Tuning a nanobody against a STAS/SEC14 domain-containing protein

The target is a STAS/SEC14 domain-containing protein: MIDPYFKLTVDEPQKLVTMRFKGAQSSQYYTERIINAYGLIDRPWLYRRLMDYRNCETSMSFPDVERMAVYWADLTRGQNSLHYVAILATDALTRARTSTYSHLFPNQDIHTFTELHDALDWLLAMPVSQASQV

The starting nanobody, numbered sequentially along its chain, is: QVQLQESGGGLVQAGGSLRLSCAASAAIFRLFDMGWYRQAPGKERAAAAAADPGGTAKAADSVKGRFTISRDNAKNTVYLQMNSLKPEDTAVYYCAADFLGDPEDRYWGQGTQVTVSS

Co-folded model of the target and the binder:
């Protein structure tokens, strides 16, 4: 069944994961979609990531941001790679919260953008992570 | 913004052919479904053909078998080959790009005129 509130797209040639959020579902709804998406992607830390919140009316709650941070840290245990994340949002509160909470993700380089082309240009300039030897 | 520039329109005799091109200025062209729309005088803009990033194509029933959409992801370009043209194909043809296949997140070109004379 197609989810009208969340879409996951994976572009293998550019190693780009895109998550698009729509509507006004709960913060937990979107958080569960993000966590489930990581379960569908083999070694998601090897991908650049675009998080598109332009049409999402919901701000992620701080407890859900903390939950995502704990999940990501556990998922990437033993990996020595930097993960590049572009947050695409027109809402100033979302962009400010990203700046405030980015320290919770020490192995992510997180930047915010208001325009799609700026976000994509930045992500494509970033290196694609190589598979780690554990 | 994603920018789209159509070319290849013009005047052609009925039964003739034209090939339209649309160049996209998008960082990752594969994130977009590409389409061609047309608007005849006095009518609403309607879909003619579409291609997803993998090249899977659809065409409207009115042009099926005559129009073929194709895309070149390396050149960020989509094409519309129009064969067996009829006077009723006369319209302004618009290129469109749907981000992640979402028609509510669509970018439009400025259009190119196609005129098919009897």
């Amino acid at each position: 069944m197609i989810d009208p509130y969340f879409k996951l797209t994976v572009d293998e040639p550019q190693k780009l994961v895109t998550m698009r959020f729509k509507g006004a579902q709960s913060s937990q709804y979107y958080t569960e979609r993000i966590i489930n998406a990581y379960g569908l992607i083999d070694r998601p830390w090897l991908y650049r990531r675009l998080m598109d919140y332009r049409n999402c009316e919901t701000s992620m709650s701080f407890p859900d941001v903390e939950r995502m941070a704990v999940y990501w840290a556990d998922l990437t245990r033993g990996q020595n790679s930097l993960h590049y994340v572009a947050i695409l949002a027109t809402d100033a509160l979302t962009r400010a919260r990203t700046s405030t909470y980015s320290h919770l993700f020490p192995n992510q380089d997180i930047h915010t953008f208001t325009e799609l082309h700026d976000a994509l240009d930045w992500l494509l300039a970033m290196p694609v992570s190589q598979a780690s030897q554990v | 913004q994603v920018q789209l520039q159509e070319s290849g329109g013009g005047l052609v005799q009925a039964g003739g052919s034209l090939r339209l091109s649309c160049a996209a200025s998008a960082a990752i062209f594969r994130l977009f479904d590409m389409g061609w729309y047309r608007q005849a005088p006095g009518k609403e803009r309607a879909a003619a053909a579409a291609a997803d990033p993998g090249g899977t194509a659809k065409a409207a029933d009115s042009v099926k078998g005559r129009f073929t959409i194709s895309r070149d992801n390396a050149k960020n370009t989509v094409y519309l080959q129009m064969n067996s043209l009829k006077p009723e194909d006369t319209a302004v043809y618009y290129c469109a790009a749907d981000f992640l296949g979402d028609p509510e997140d669509r970018y439009w070109g400025q259009g190119t005129q196609v005129t098919v004379s009897s």

All structures and outcomes here are computed predictions that have not been tested by experiment.

What does L100E+D105G do in the nanobody's CDR3 loop? The modelled interface deteriorates sharply. L100 lies against target T9, T18 and R20, with a backbone hydrogen bond to K7, while D105 forms a salt bridge with target R54. The candidate cannot be placed reliably, perhaps because it gives up both a nonpolar contact and a charge pair.

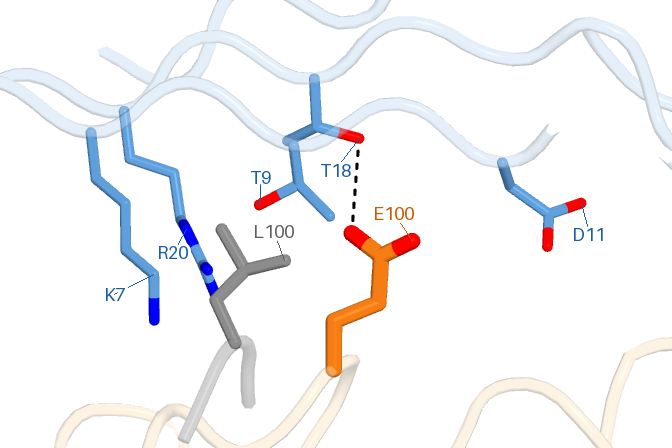
L100E near target K7, T9, T18 and R20, with the old side chain gray, the new one orange and target residues blue. Throughout, dashed lines are the polar contacts of just the one model drawn; the text goes by what most predictions agree on, which may be fewer bonds.

How does I28M+L100F fare, keeping both positions hydrophobic? It is a poorer predicted binder. In the starting design, I28 in CDR1 touches target L124 and L100 rests on the target's strands. The new pose is uncertain, which hints that greasiness alone is not enough and shape matters too.

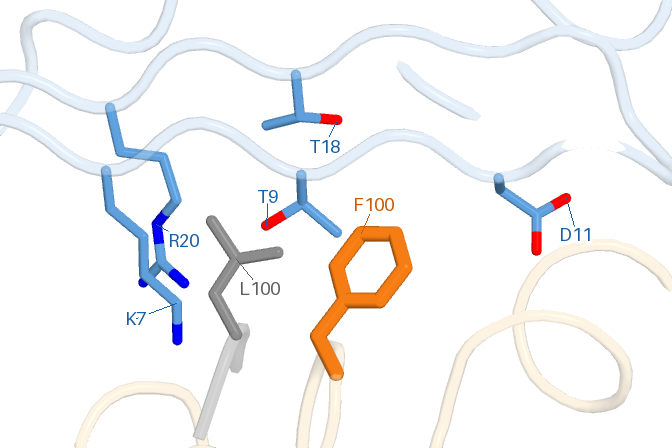
L100F beside target K7, T9, T18 and R20.

What about two amides, R30Q+F99N? They are predicted to weaken binding greatly. Binder R30 pairs with target D11 and touches P13, and binder F99 leans on target L116. Neither amide can supply a charge or a large hydrophobic face, which may be why no dependable pose emerges.

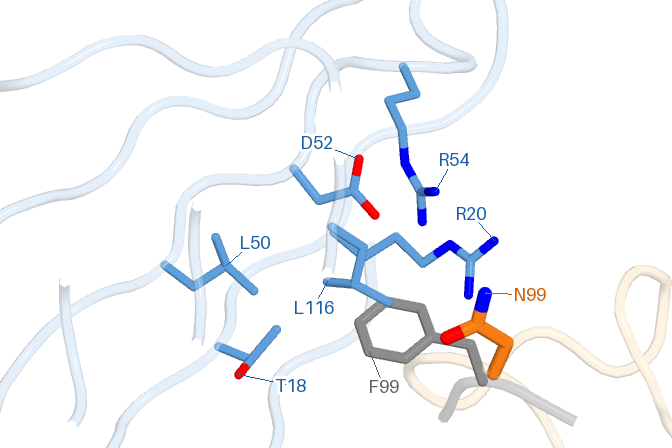
F99N among target R20, L50, D52 and L116.

And A27Y+F99G, adding a ring in CDR1 and removing one from CDR3? Predicted binding diminishes steeply. The binder's small A27 sits against target L120 and L124. Tyrosine may crowd that helix, and glycine leaves nothing to cover target L116, but without a trustworthy pose both explanations are guesses.

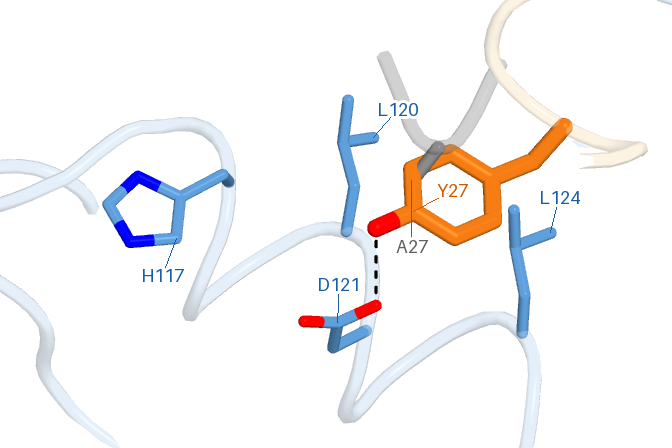
A27Y next to target H117, L120, D121 and L124.

What happens with L31F+L100N? The modelled interface improves, and this candidate becomes the template, the design that further swaps build on. In CDR1, F31 keeps leucine's contacts with target L16 and L120 and adds Q14 and L124. N100 retains only target T9, so the ring's wider coverage is a plausible source of the gain, though neither swap is isolated.

Contacts shift elsewhere too. Binder Q3, A27 and E104 gain target H117, D121 and K22, respectively, while binder Q1, I28 and R30 lose their links to target H117, L124 and D11.

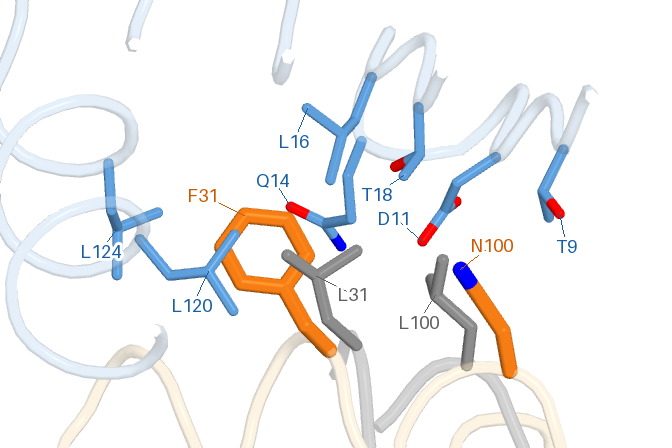
L31F+L100N, with the old binder laid onto the new pose, near target T9, Q14, L16, L120 and L124.

How does this template respond to F31N+F99V? The result is a far poorer predicted binder, with no settled pose. In the template, F99 touches target L16, L50, L116 and L120, sharing a leucine-rich patch with F31. A small amide and a short branched side chain probably leave much of that patch uncovered.

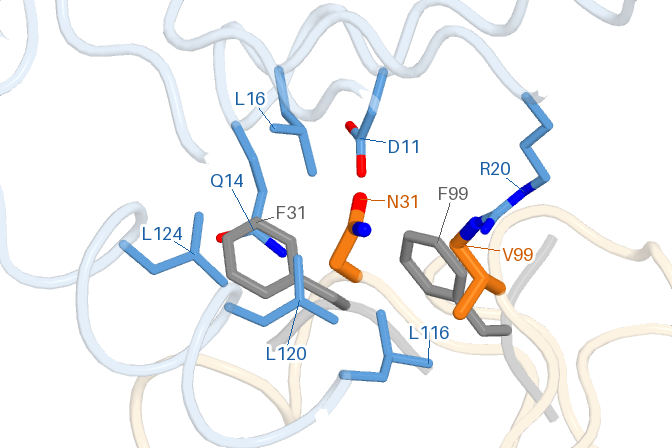
F31N+F99V facing target Q14, L16, L116, L120 and L124.

What if position 31 stays aromatic, in F31Y+N100G? The modelled interface deteriorates badly, and the nanobody's placement becomes uncertain. Tyrosine may push a hydroxyl among the target leucines around F31, where it would struggle to find a hydrogen-bond partner. Glycine also removes the side chain touching target T9 and could loosen CDR3.

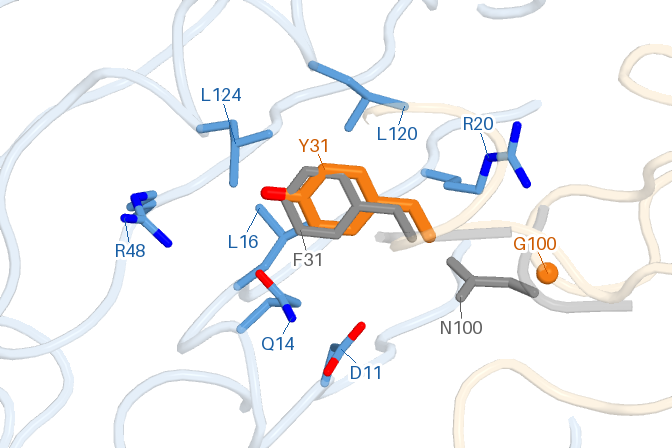
F31Y+N100G near target Q14, L16, R20, L120 and L124.

Where does I28L+E104V lead? Predicted binding is essentially unchanged, so the template stays. Either side chain at binder position 28 only grazes target H117. In CDR3, V104 loses glutamate's salt bridge to target K22 and finds no lasting partner, suggesting that this bridge contributes little.

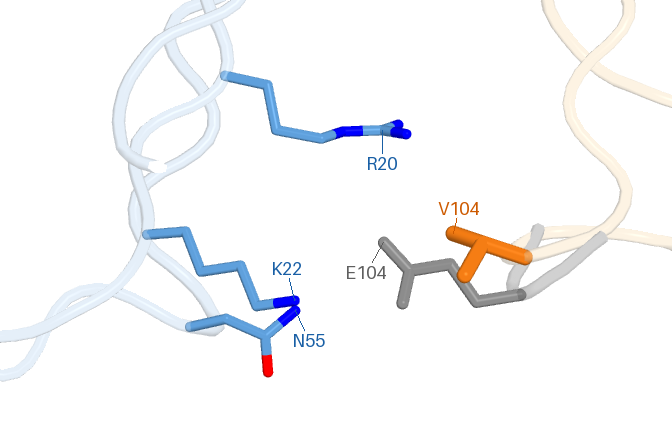
E104V with target R20, K22 and N55.

What does A27R do on its own? It is predicted to diminish binding severely. Binder A27 nestles against target L120 and D121, so an arginine might seem well placed to pair with the aspartate. Yet no reliable pose results, and the likely reason is too little room for a long side chain.

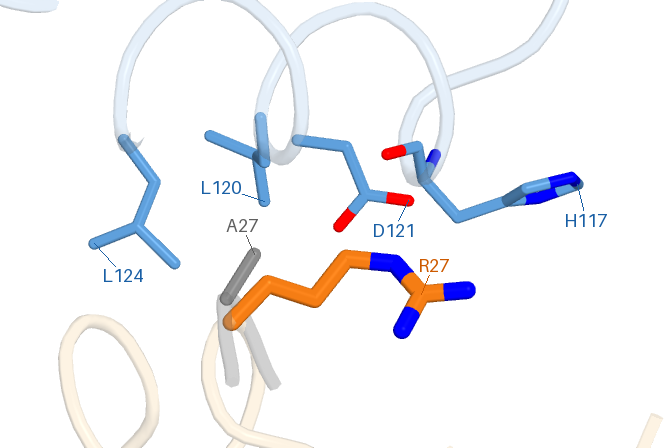
A27R beside target H117, L120, D121 and L124.

How about lengthening an acid by one carbon, with D105E? This gives a poorer predicted binder. D105 bridges to target R20 and R54 and touches L116, despite the like charge of target D52 nearby. E105 keeps R54 and L116 but loses R20, so the shorter acid seems to fit the arginines better. Binder F32 also parts from target L116, and binder E104 from target K22.

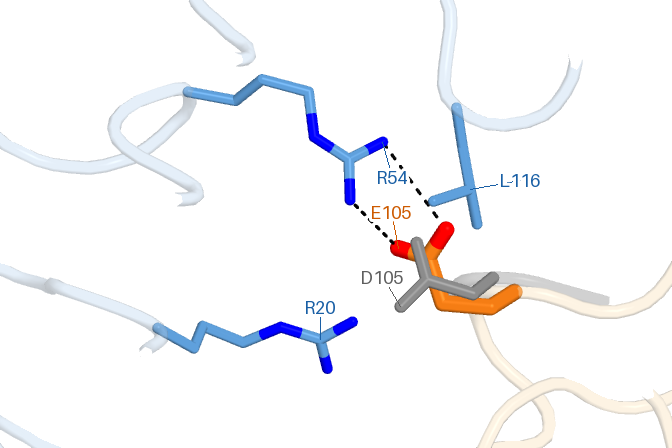
D105E with target R20, R54 and L116.

What comes of A27R+F99M? The modelled interface deteriorates heavily, leaving no credible pose. Flexible methionine replaces the ring that spans the target's leucine patch. Since A27R alone already causes a large loss, this candidate says little about methionine itself.

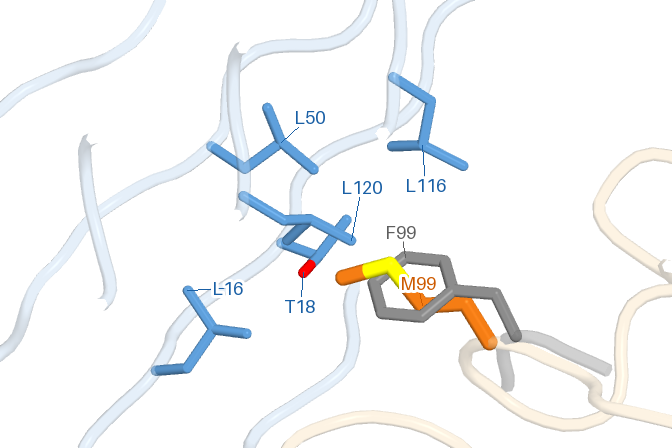
F99M among target L16, T18, L50, L116 and L120.

And lengthening an amide by one carbon, with N100Q? The swap is predicted to strengthen binding and joins the template. Q100 keeps the contact with target T9 and also reaches T18, forming a hydrogen bond to it. The extra length plausibly brings the amide within range of that polar residue. Meanwhile, binder F99 gains target R20, and binder E104 loses its bridge to target K22.

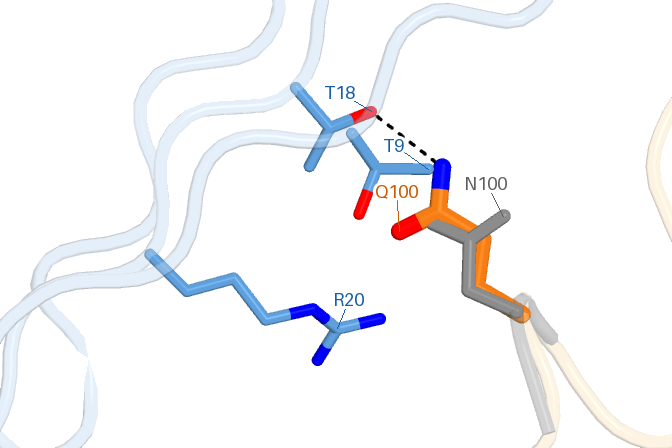
N100Q beside target T9, T18 and R20.

What is the effect of F31W+D105N? Predicted binding weakens greatly. W31 still touches target Q14, L16 and L120, but trades L124 for R48. N105 stays against target L116 and hydrogen-bonds to R54, while the salt bridges to R20 and R54 vanish. The lost charge, the bulkier ring or both could be responsible.

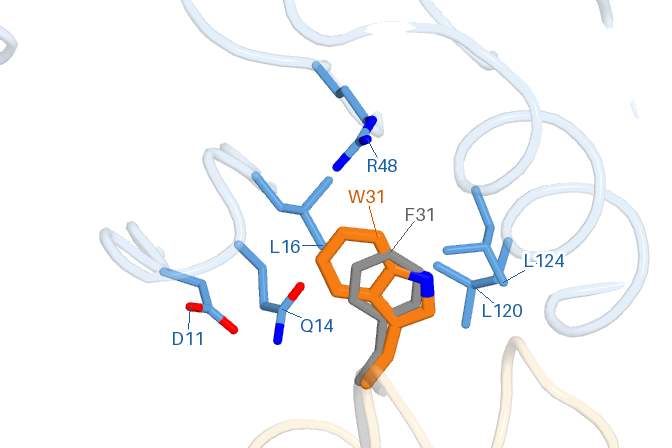
F31W near target Q14, L16, R48, L120 and L124.

How does F99L+D105N compare with the template? It is a much poorer predicted binder, and its position on the target is unresolved. Leucine offers less surface than F99, which reaches target L16, R20, L50, L116 and L120. Asparagine again removes the charge facing the target's arginines, so the blame cannot be divided.

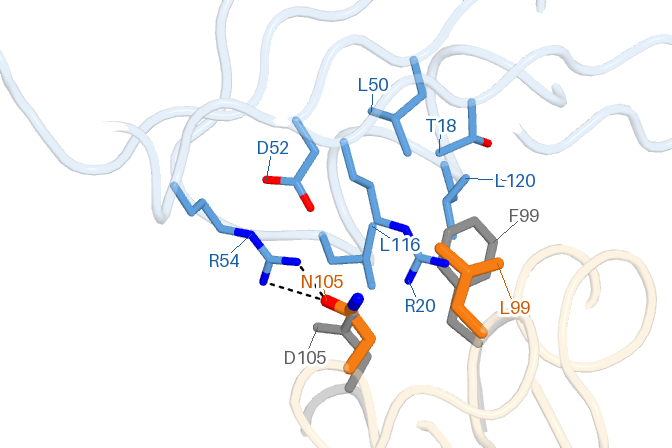
F99L+D105N among target R20, L50, R54, L116 and L120.

What do two aromatic swaps in CDR3, F99W+D102Y, bring? Together they are predicted to boost binding, and both enter the template. W99 covers target L50, L116 and L120, without phenylalanine's contacts to L16 and R20. Y102 rests against target R20 in place of aspartate's salt bridge, and binder E104 now pairs with that arginine. Broad rings may suit both the leucines and arginine's flat face, but the contacts do not show which swap drives the gain.

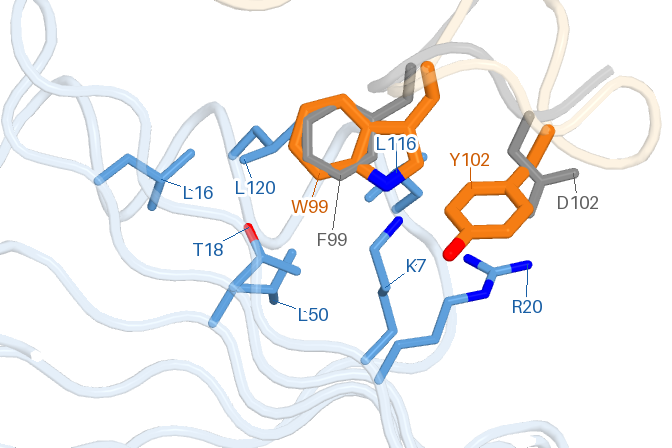
F99W+D102Y with target R20, L50, L116 and L120.

What does F31Y+Q100N do in this setting? The modelled interface deteriorates markedly, with no clear pose. Shortening Q100 undoes the swap that gained the hydrogen bond to target T18. Tyrosine again adds a hydroxyl where F31 meets target L16, L120 and L124, a likely mismatch, although it is never tested alone.

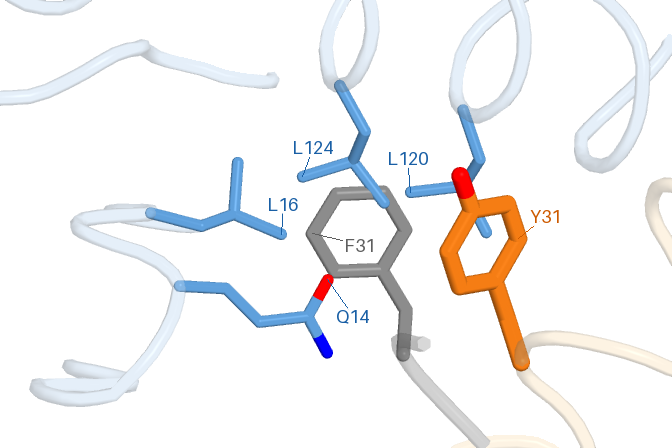
F31Y against target Q14, L16, L120 and L124.

How does an acid in CDR1, A27E, fare? It is predicted to weaken binding substantially. E27 loses alanine's contacts with target L120 and D121 and merely brushes L124. Binder I28 moves against target H117, L120 and D121, while binder Q3 leaves H117 and binder R30 loses its hydrogen bond to target Q14. Repulsion from D121 may contribute, but arginine also fares badly here, so size is the simpler explanation.

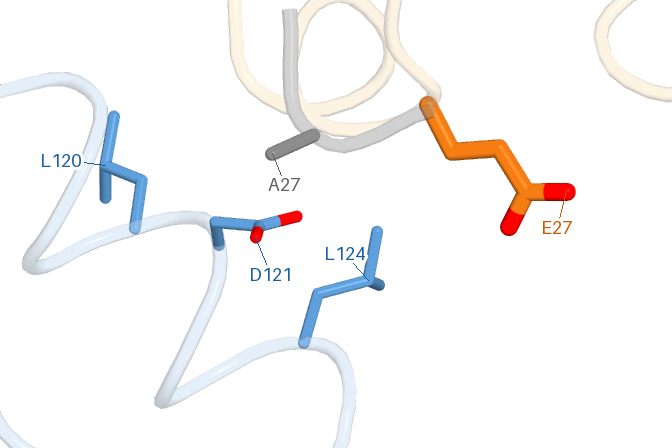
A27E next to target L120, D121 and L124.

The best design overall carries L31F+F99W+L100Q+D102Y. It is a far better predicted binder than the starting nanobody, and its interface is modelled with confidence.

Its sequence is: QVQLQESGGGLVQAGGSLRLSCAASAAIFRFFDMGWYRQAPGKERAAAAAADPGGTAKAADSVKGRFTISRDNAKNTVYLQMNSLKPEDTAVYYCAADWQGYPEDRYWGQGTQVTVSS

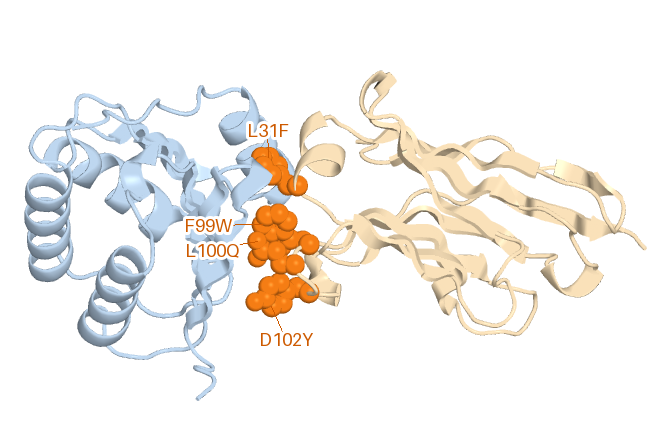
The final complex, with the target pale blue, the binder pale orange and the side chains that differ from the start as orange spheres.

The predictions favor a binder that covers the target's leucine patch, made of L16, L50, L116, L120 and L124, with aromatic side chains. Binder F31, F32 and W99 do this, with phenylalanine also workable at 99. Beside them, a small alanine at binder position 27 sits close against the target helix at L120 and D121.

Around that patch, the predictions favor polar side chains of suitable length. Glutamine at binder position 100 reaches target T18, and aspartate at 105 bridges target R20 and R54. Binder Y102 and E104 also engage R20, while binder Q3 and Y107 meet target H117. Binder positions 28 and 104 look more forgiving, at least in the template where they are swapped together.

The clearest things to avoid are long charged residues at binder position 27 and glutamate at 105, since single swaps show those predicted losses. Paired swaps also argue, less directly, against removing the charge at 105, giving up the ring at 99, or replacing F31 with asparagine, tyrosine or tryptophan.